# Shaping a minibinder against hemerythrin

The starting design was a 78-residue minibinder with two helices, set against hemerythrin from Ideonella sakaiensis. Every structure and binding outcome described here was computed, and none was measured.

Target sequence: MSALTWSPALALQQPQMDDTHQEFVALLAALGDVAERPPAEQLGPLDRFIAHTVAHFGQEDAWMATIGFQPENCHARQHAEVLQLLHEVRRRLHDEGEGALVGALVPALAEWFVPHARNMDGGLAQVMAATGFDVATGTMRHPPDAPPQDTPDGR

Starting binder: MSKEERIRALERARELYRQMGEATTEGLKRMRELVSGDPRLRERVQRMLEDHKRGSKGYEEDQERYISRNIRYVRAEQ

Here is the predicted structure of the unmutated complex.
Amino acid sequence: MSALTWSPALALQQPQMDDTHQEFVALLAALGDVAERPPAEQLGPLDRFIAHTVAHFGQEDAWMATIGFQPENCHARQHAEVLQLLHEVRRRLHDEGEGALVGALVPALAEWFVPHARNMDGGLAQVMAATGFDVATGTMRHPPDAPPQDTPDGR
Amino acid sequence: MSKEERIRALERARELYRQMGEATTEGLKRMRELVSGDPRLRERVQRMLEDHKRGSKGYEEDQERYISRNIRYVRAEQ
Repeated sequence: MSALTWSPALALQQPQMDDTHQEFVALLAALGDVAERPPAEQLGPLDRFIAHTVAHFGQEDAWMATIGFQPENCHARQHAEVLQLLHEVRRRLHDEGEGALVGALVPALAEWFVPHARNMDGGLAQVMAATGFDVATGTMRHPPDAPPQDTPDGR
Repeated sequence: MSKEERIRALERARELYRQMGEATTEGLKRMRELVSGDPRLRERVQRMLEDHKRGSKGYEEDQERYISRNIRYVRAEQ
């Protein structure tokens, strides 16, 4: 039984994120399907999951940078931590045959993903909508640093 | 989107980031515990936690603060 199943409750109504998140859920399920298999059979599914996750987080980090979030924001820091943990699990699987880590990783990833997607990715999707961010061109109809009029404190 | 719709979207974004709480931290904690026993990984995780604390202590780089500044700019339009 899958630790995470796609449902409309996970949709953020941002097409690129929703597509990427459906792929994340599918690849996580595929990793779960081999959780009790020998380490040699786990490595391929783990590598596909990691490659997808690298691209997934990289795309969101690039969007955040273009919109003007600071590079070391809390959202990007979670991405970096998850990737470091995934690479270490891969190292222990490949170098030390620790296949039980894969089976334990899957439910932990599911537990992390749901609130991360709902709140952080959902927050990013709302900022993208408000700025008119066009994923195809990388431009914004309403850039977040448009020149302000005078503020009440005289600036 | 209209000016008002953009403000509502930004307010929703701010609330979503504000509501991000212990749940994502618990999932990360479980993943850290799975791989705990490697001193280098534990040290890296501890540095990330300390960097997160610094990033949250009143810096304007926080997503919530960034979004609040954007709301002020949108309100000042026209």

The binder's first helix supplied most of the interface. Its early turns lay along the target helix running from Asn119 to Ala130, while its later turns reached the target's Leu85, Leu105 and Trp112. The second helix touched the target around Phe69, Arg77 and Pro144. Each design below was made from the best one so far, called the template, and compared with it.

## Design 1: T24S/N70Q

In the T24S/N70Q variant, predicted recognition of the target was improved over the starting design. Binder Ser24 kept threonine's hydrogen bond to target Gln78 but, lacking the methyl group, no longer rested against Pro115 and His116. On the second helix, the longer Gln70 stayed against target Pro144 and added a hydrogen bond to the backbone of Asp145. Binder Gln19 also gained a hydrogen bond to target Asn119.

The extra polar contacts may have outweighed the lost packing, though neither swap was tested alone. Both were carried forward in the new template.

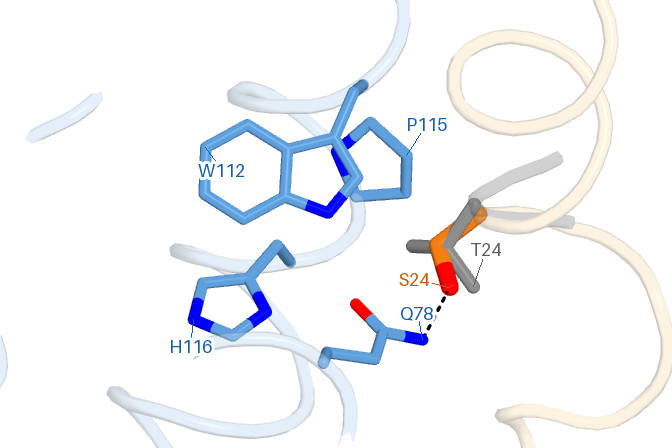
T24S, with the old side chain in gray, the new one in orange, and target Gln78, Trp112, Pro115 and His116 in blue. Here and below, any dashes link polar atoms that lie close in one sampled model; the text follows the consensus of the predictions, so the two can differ.

## Design 2: A13L

A quick pass on A13L suggested much weaker predicted binding. Ala13, in the binder's first helix, had sat against target Gly123. Leucine also reached Gln126 and Val127, but the pose shifted, and the binder's Arg6, Leu10 and Arg12 each lost a contact with that target helix. A glycine lets helices approach closely, so the bulkier side chain probably acted as a wedge. Alanine stayed.

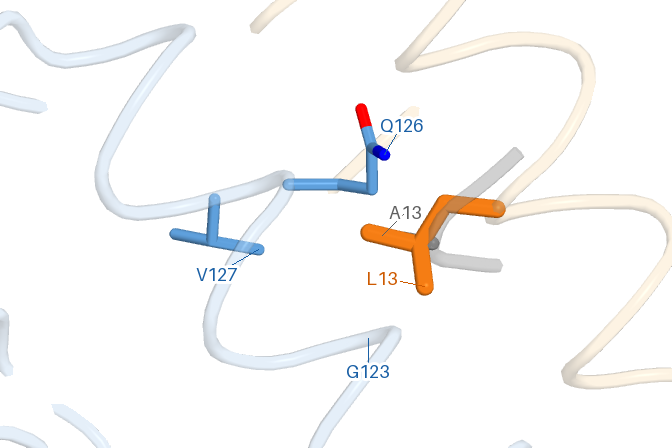
A13L beside target Gly123, Gln126 and Val127.

## Design 3: V35D/R69K

Within the binder, the V35D/R69K change decreased its predicted affinity for the target. Val35, at the end of the first helix, had packed against target Leu85 and Glu88, whereas aspartate found no stable partner. Binder Lys69 preserved arginine's salt bridge to target Asp145 but lost its hydrogen bond to that residue's backbone. A negative charge near a leucine and a glutamate is a plausible liability, but either swap could have contributed. Neither was kept.

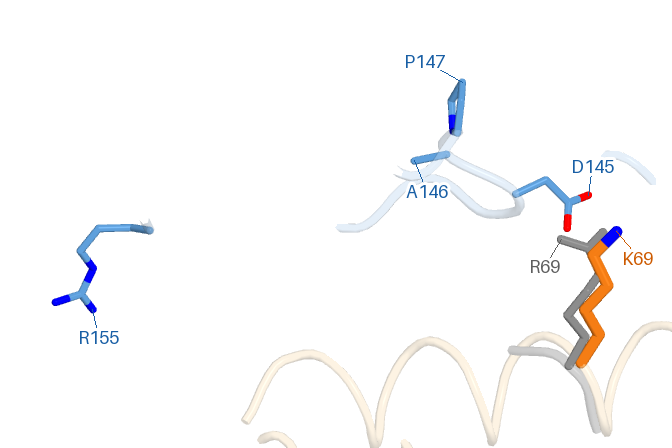
R69K near target Asp145, Ala146, Pro147 and Arg155.

## Design 4: S36L

In the S36L variant, modelled recognition was about equal to the template's. Ser36, in the loop between the binder's helices, had only grazed target Arg92. Leucine settled against target Leu85, while binder Leu34 lost touch with target Leu105. One hydrophobic contact may simply have replaced another, and the template was unchanged.

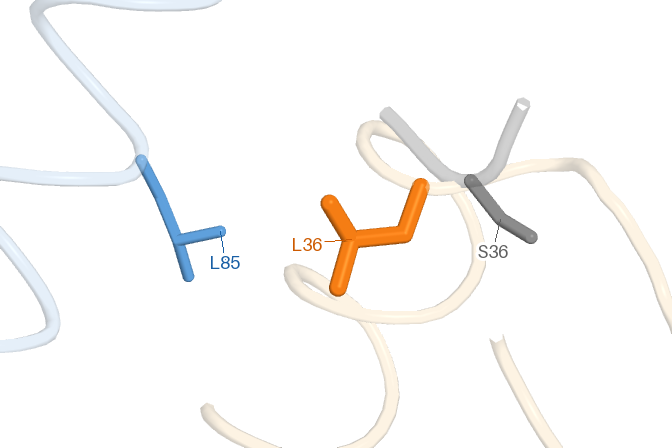
S36L beside target Leu85.

## Design 5: M48F

On a quick pass, M48F seemed neutral for predicted binding. Methionine and phenylalanine both rested against target Glu81 from the binder's second helix. A charged neighbor presumably offered the aromatic ring little extra to bury. Methionine stayed.

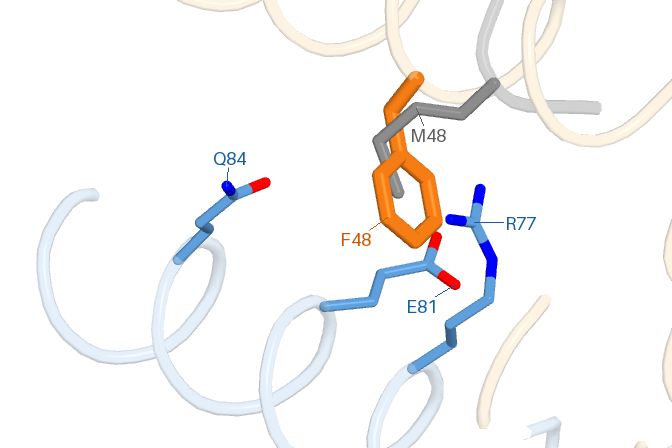
M48F near target Arg77, Glu81 and Gln84.

## Design 6: R6W/R30F

The R6W/R30F change sharply decreased the binder's computed affinity. Near opposite ends of its first helix, Arg6 had lain against target Ala130 and His142, and Arg30 had touched Ala108 and formed a salt bridge with Glu111. With two aromatics in their place, the complex could not be modelled reliably, so no new contacts could be assigned. Rigid rings may be poor substitutes for flexible, charged chains here, but the effect could not be traced to either swap. Both were discarded.

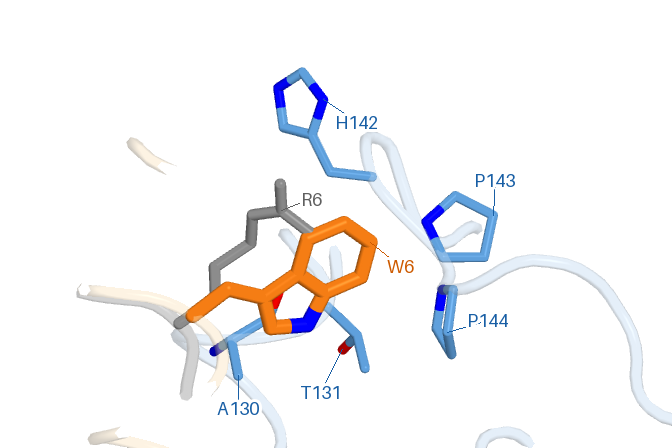
R6W near target Ala130, Thr131, His142, Pro143 and Pro144.

## Design 7: M31V

In the M31V variant, predicted recognition was poorer than in the template. Binder Met31 had reached a hydrophobic patch formed by target Leu105, Ala108, Leu109 and Trp112. Valine kept only Leu105 of these, touching Leu85 and Ala104 instead, and the binder's neighboring Leu28 and Leu34 lost contacts too. The short, branched side chain probably could not fill the patch as methionine had, and it was not kept.

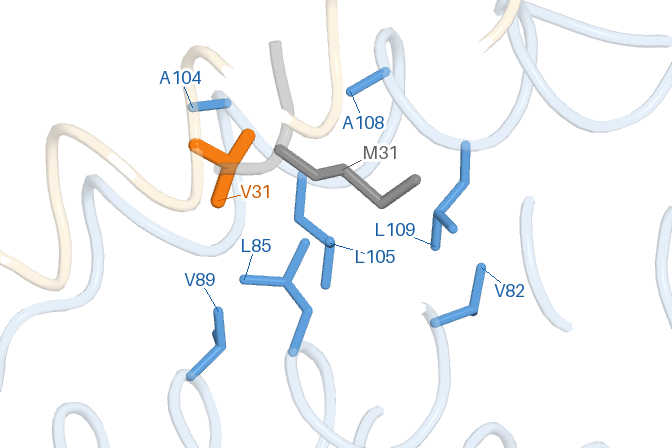
M31V among target residues including Leu85, Ala104, Leu105, Ala108 and Leu109.

## Design 8: R6E/L28Q

A quick look at R6E/L28Q pointed to weaker modelled binding. Binder Glu6 still touched target Ala130 and formed a salt bridge with Arg141, but left His142. Binder Leu28 had packed against target Gln78, Glu81 and Trp112, while glutamine only brushed Gln78 and Trp112, and the pose moved. Losing a nonpolar side chain beside the tryptophan may have mattered, although the charge reversal could also be responsible. The pair was dropped.

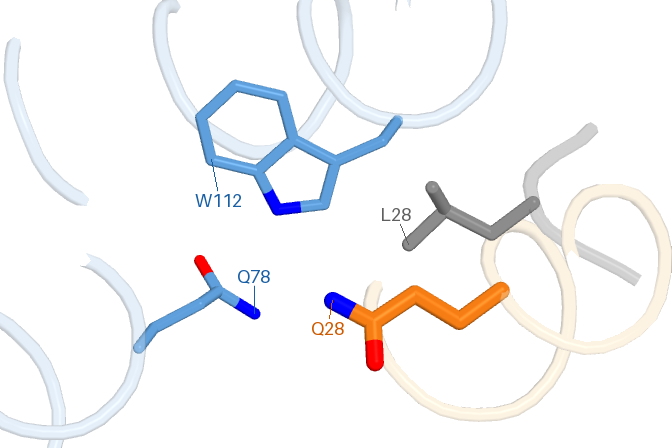
L28Q near target Gln78 and Trp112, with the old binder laid onto the new pose.

## Design 9: A9L

The A9L change left the binder's predicted affinity essentially unaltered. Ala9, early in the first helix, had made only glancing contact with target Gln126 and Ala130. Leucine packed against Ala129 and Ala130, while binder Met1 lost its contact with target Ala129. There seemed to be room for bulk but no net reward, so alanine stayed.

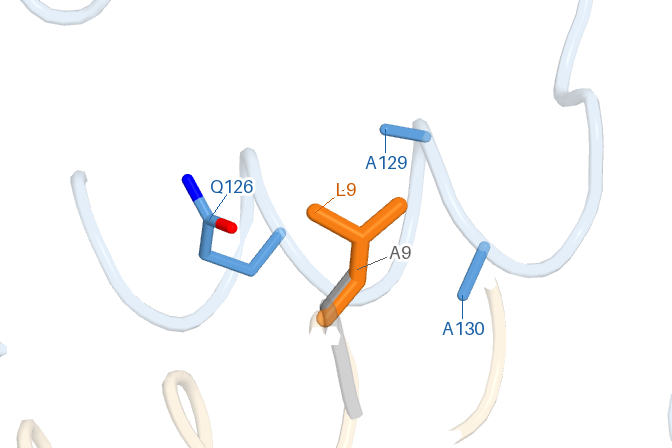
A9L beside target Gln126, Ala129 and Ala130.

## Design 10: R12N/A13H

In the R12N/A13H variant, computed recognition was poorer than in the template. Binder Arg12 had hydrogen-bonded to target Gln126, but the shorter asparagine held no lasting contact. Binder His13 touched target Gln126 and bonded to the backbone of Gly123, yet the pose shifted and binder Leu16 lost its backbone hydrogen bond to target Asn119. As with A13L, crowding at position 13 was a reasonable suspect, though the loss of Arg12 clouded the comparison. Neither swap was kept.

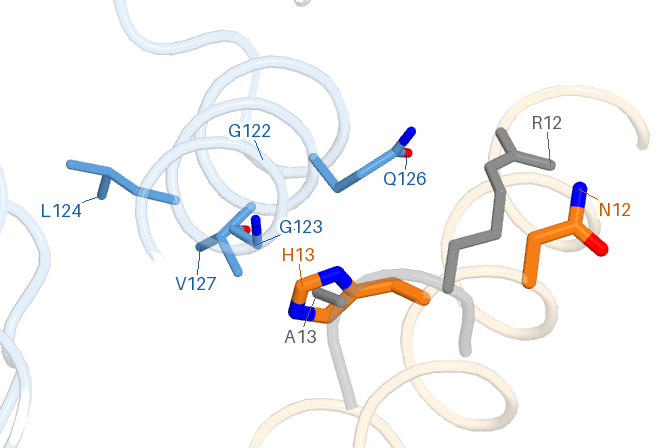
R12N/A13H beside target Gly122, Gly123, Leu124, Gln126 and Val127.

## Design 11: V35I

At first pass, V35I looked neutral for predicted binding. Like valine, binder Ile35 packed against target Leu85 and Glu88, although the backbone hydrogen bond to Arg92 disappeared. Either branched, nonpolar side chain appeared to suit this surface. Valine stayed.

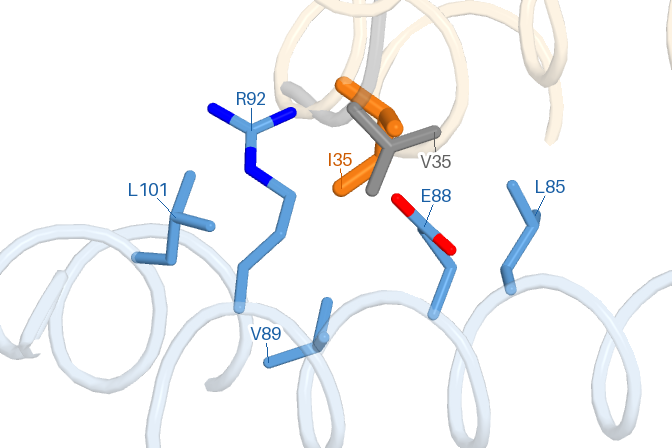
V35I near target Leu85, Glu88, Val89, Arg92 and Leu101.

## Design 12: L10V

Within the binder, the L10V change decreased modelled affinity. Leu10 had covered target Val127 and Ala130, while valine scarcely reached Ala130. Two turns along, binder Tyr17 lost its packing with target Phe69 and its hydrogen bonds to His75 and the Met120 backbone. Leucine's length may have helped seat this stretch of helix, and it was retained.

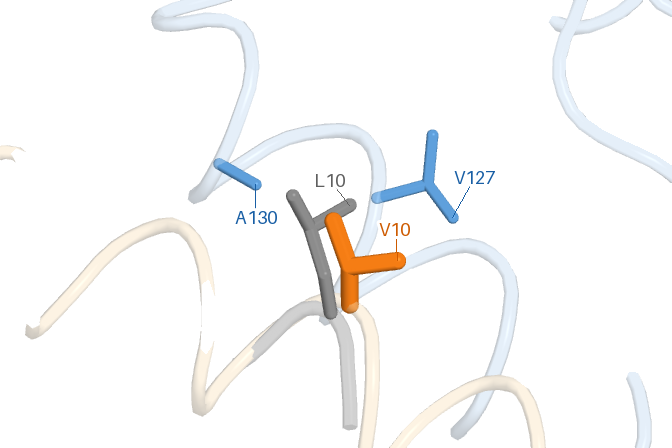
L10V beside target Val127 and Ala130.

## Design 13: Q19S

In the Q19S variant, predicted recognition roughly matched the template's. Both glutamine and serine hydrogen-bonded to target Asn119 from the middle of the binder's first helix, suggesting that this contact did not require a long side chain. The template stood.

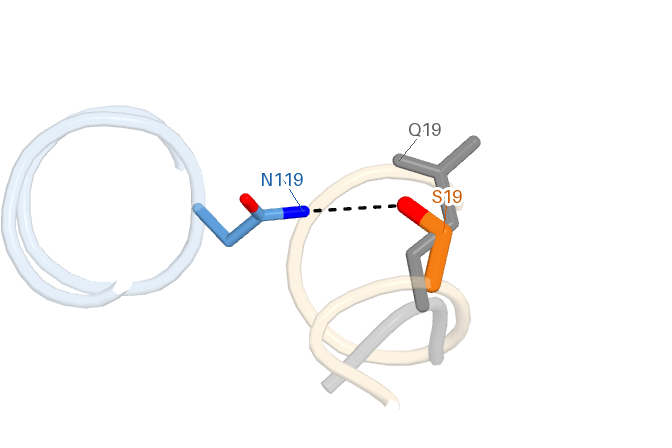
Q19S beside target Asn119.

## Design 14: M1L

A quick pass on M1L indicated much stronger predicted binding. At the binder's N-terminus, leucine touched target Ala129 just as methionine had, but the overall pose shifted. Binder Leu34 gained packing against target Pro107, Ala108 and Glu111. Meanwhile, binder Leu10 left target Val127, Leu16 stopped packing against Asn119, and Tyr17 lost its hydrogen bond to His75.

The unchanged local contact did not explain so large a gain, which may have come from the new seating. This design became the template.

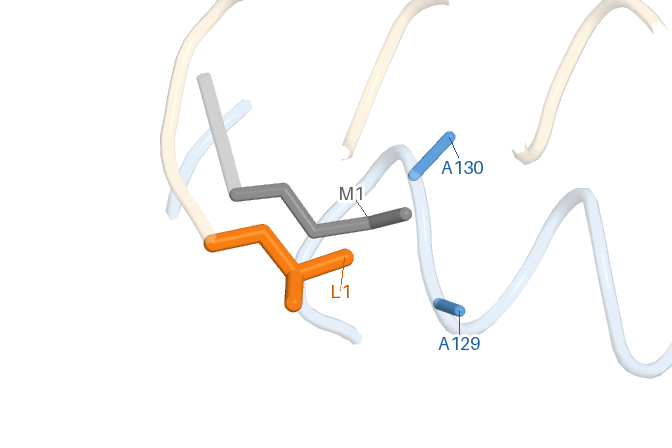
M1L beside target Ala129 and Ala130.

## Design 15: R30K

The R30K change did not appreciably alter the binder's computed affinity. Lys30 still lay against target Glu111, but without arginine's salt bridge. That bridge was apparently dispensable, at least while a long, positive side chain remained. Arginine stayed.

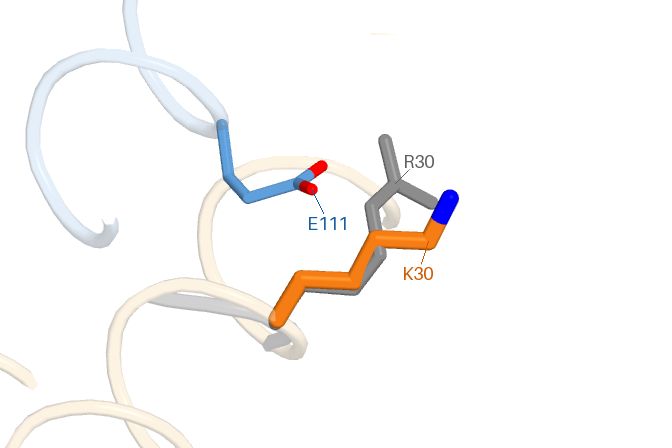
R30K beside target Glu111.

## Design 16: A9R

In the A9R variant, modelled recognition was on a par with the template's. Where binder Ala9 had only skimmed the target, arginine hydrogen-bonded to Gln126 and packed against Ala129. As with leucine here, added contacts brought no advantage, suggesting a tolerant edge position. The swap was not kept.

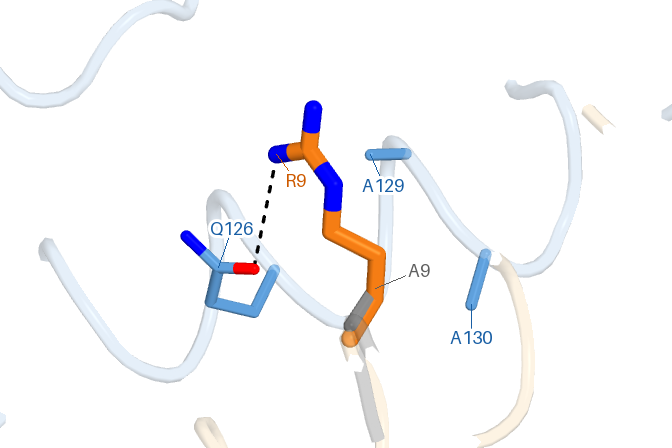
A9R near target Gln126, Ala129 and Ala130.

## Design 17: A23N

On a quick pass, A23N seemed to hurt predicted binding severely. Ala23, midway along the binder's first helix, had lightly touched target Pro115 and Asn119. Asparagine packed against Pro115, and the pose shifted. The binder's Leu10, Leu16 and Tyr17 recovered the contacts given up with M1L, while Leu34 lost target Pro107, Ala108 and Glu111. The larger, polar side chain may have undone the newer seating. Alanine stayed.

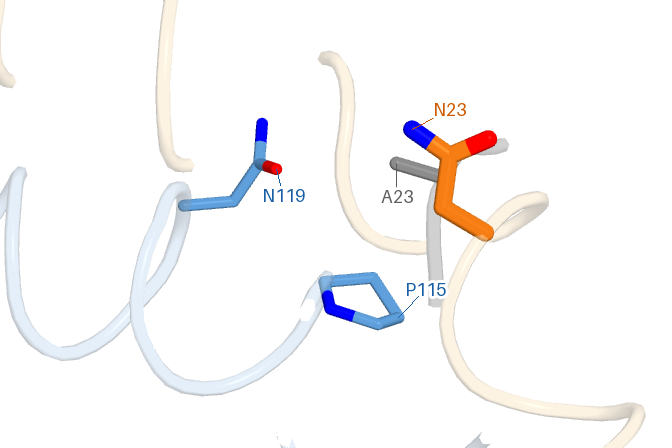
A23N beside target Pro115 and Asn119.

## The resulting binder

The best overall was design 14, carrying M1L/T24S/N70Q. Its interface was modelled with confidence, and its predicted binding was far better than the starting design's.

Final binder: LSKEERIRALERARELYRQMGEASTEGLKRMRELVSGDPRLRERVQRMLEDHKRGSKGYEEDQERYISRQIRYVRAEQ

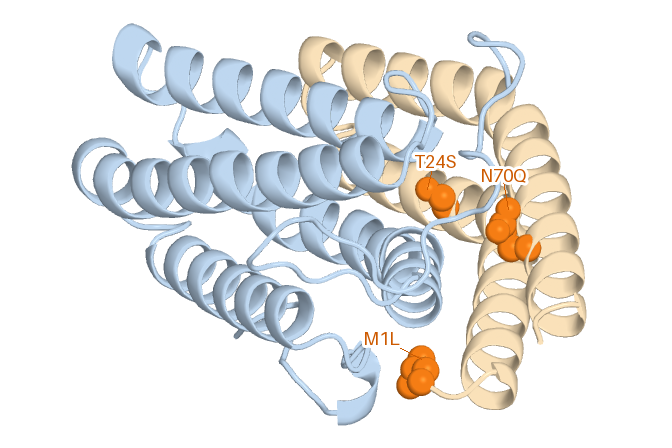
The final complex, with the target in pale blue, the binder in pale orange and the side chains that differ from the start as orange spheres.

## What this target wants from a binder

The predictions favored a closely seated first helix. That meant alanine at binder position 13, opposite target Gly123, and at 23, near Pro115. It also meant nonpolar side chains with enough reach: Leu10 by target Ala130, Met31 against Ala108 and Trp112, and Leu34 against Pro107, Ala108 and Glu111. Leu1 was preferred to methionine, apparently through the overall pose. Binder Leu16, Tyr17 and Met20 lined the target's Asn119 to Leu124 stretch, but were never varied.

Among polar contacts, the predictions favored the pairing of binder Ser24, bonded to target Gln78, with Gln70, bonded to the Asp145 backbone. Binder positions 9, 19, 36 and 48 accepted the swaps tried without benefit, as did 30 with lysine and 35 with isoleucine.

The changes to avoid, by these predictions, were bulk at binder position 13, asparagine at 23, and valine at 10 or 31. Aromatics at 6 and 30, Glu6 with Gln28, and Asp35 with Lys69 were disfavored as pairs, as was Asn12 with His13. A new contact alone was a poor guide, and how the whole helix sat afterwards appeared to matter more.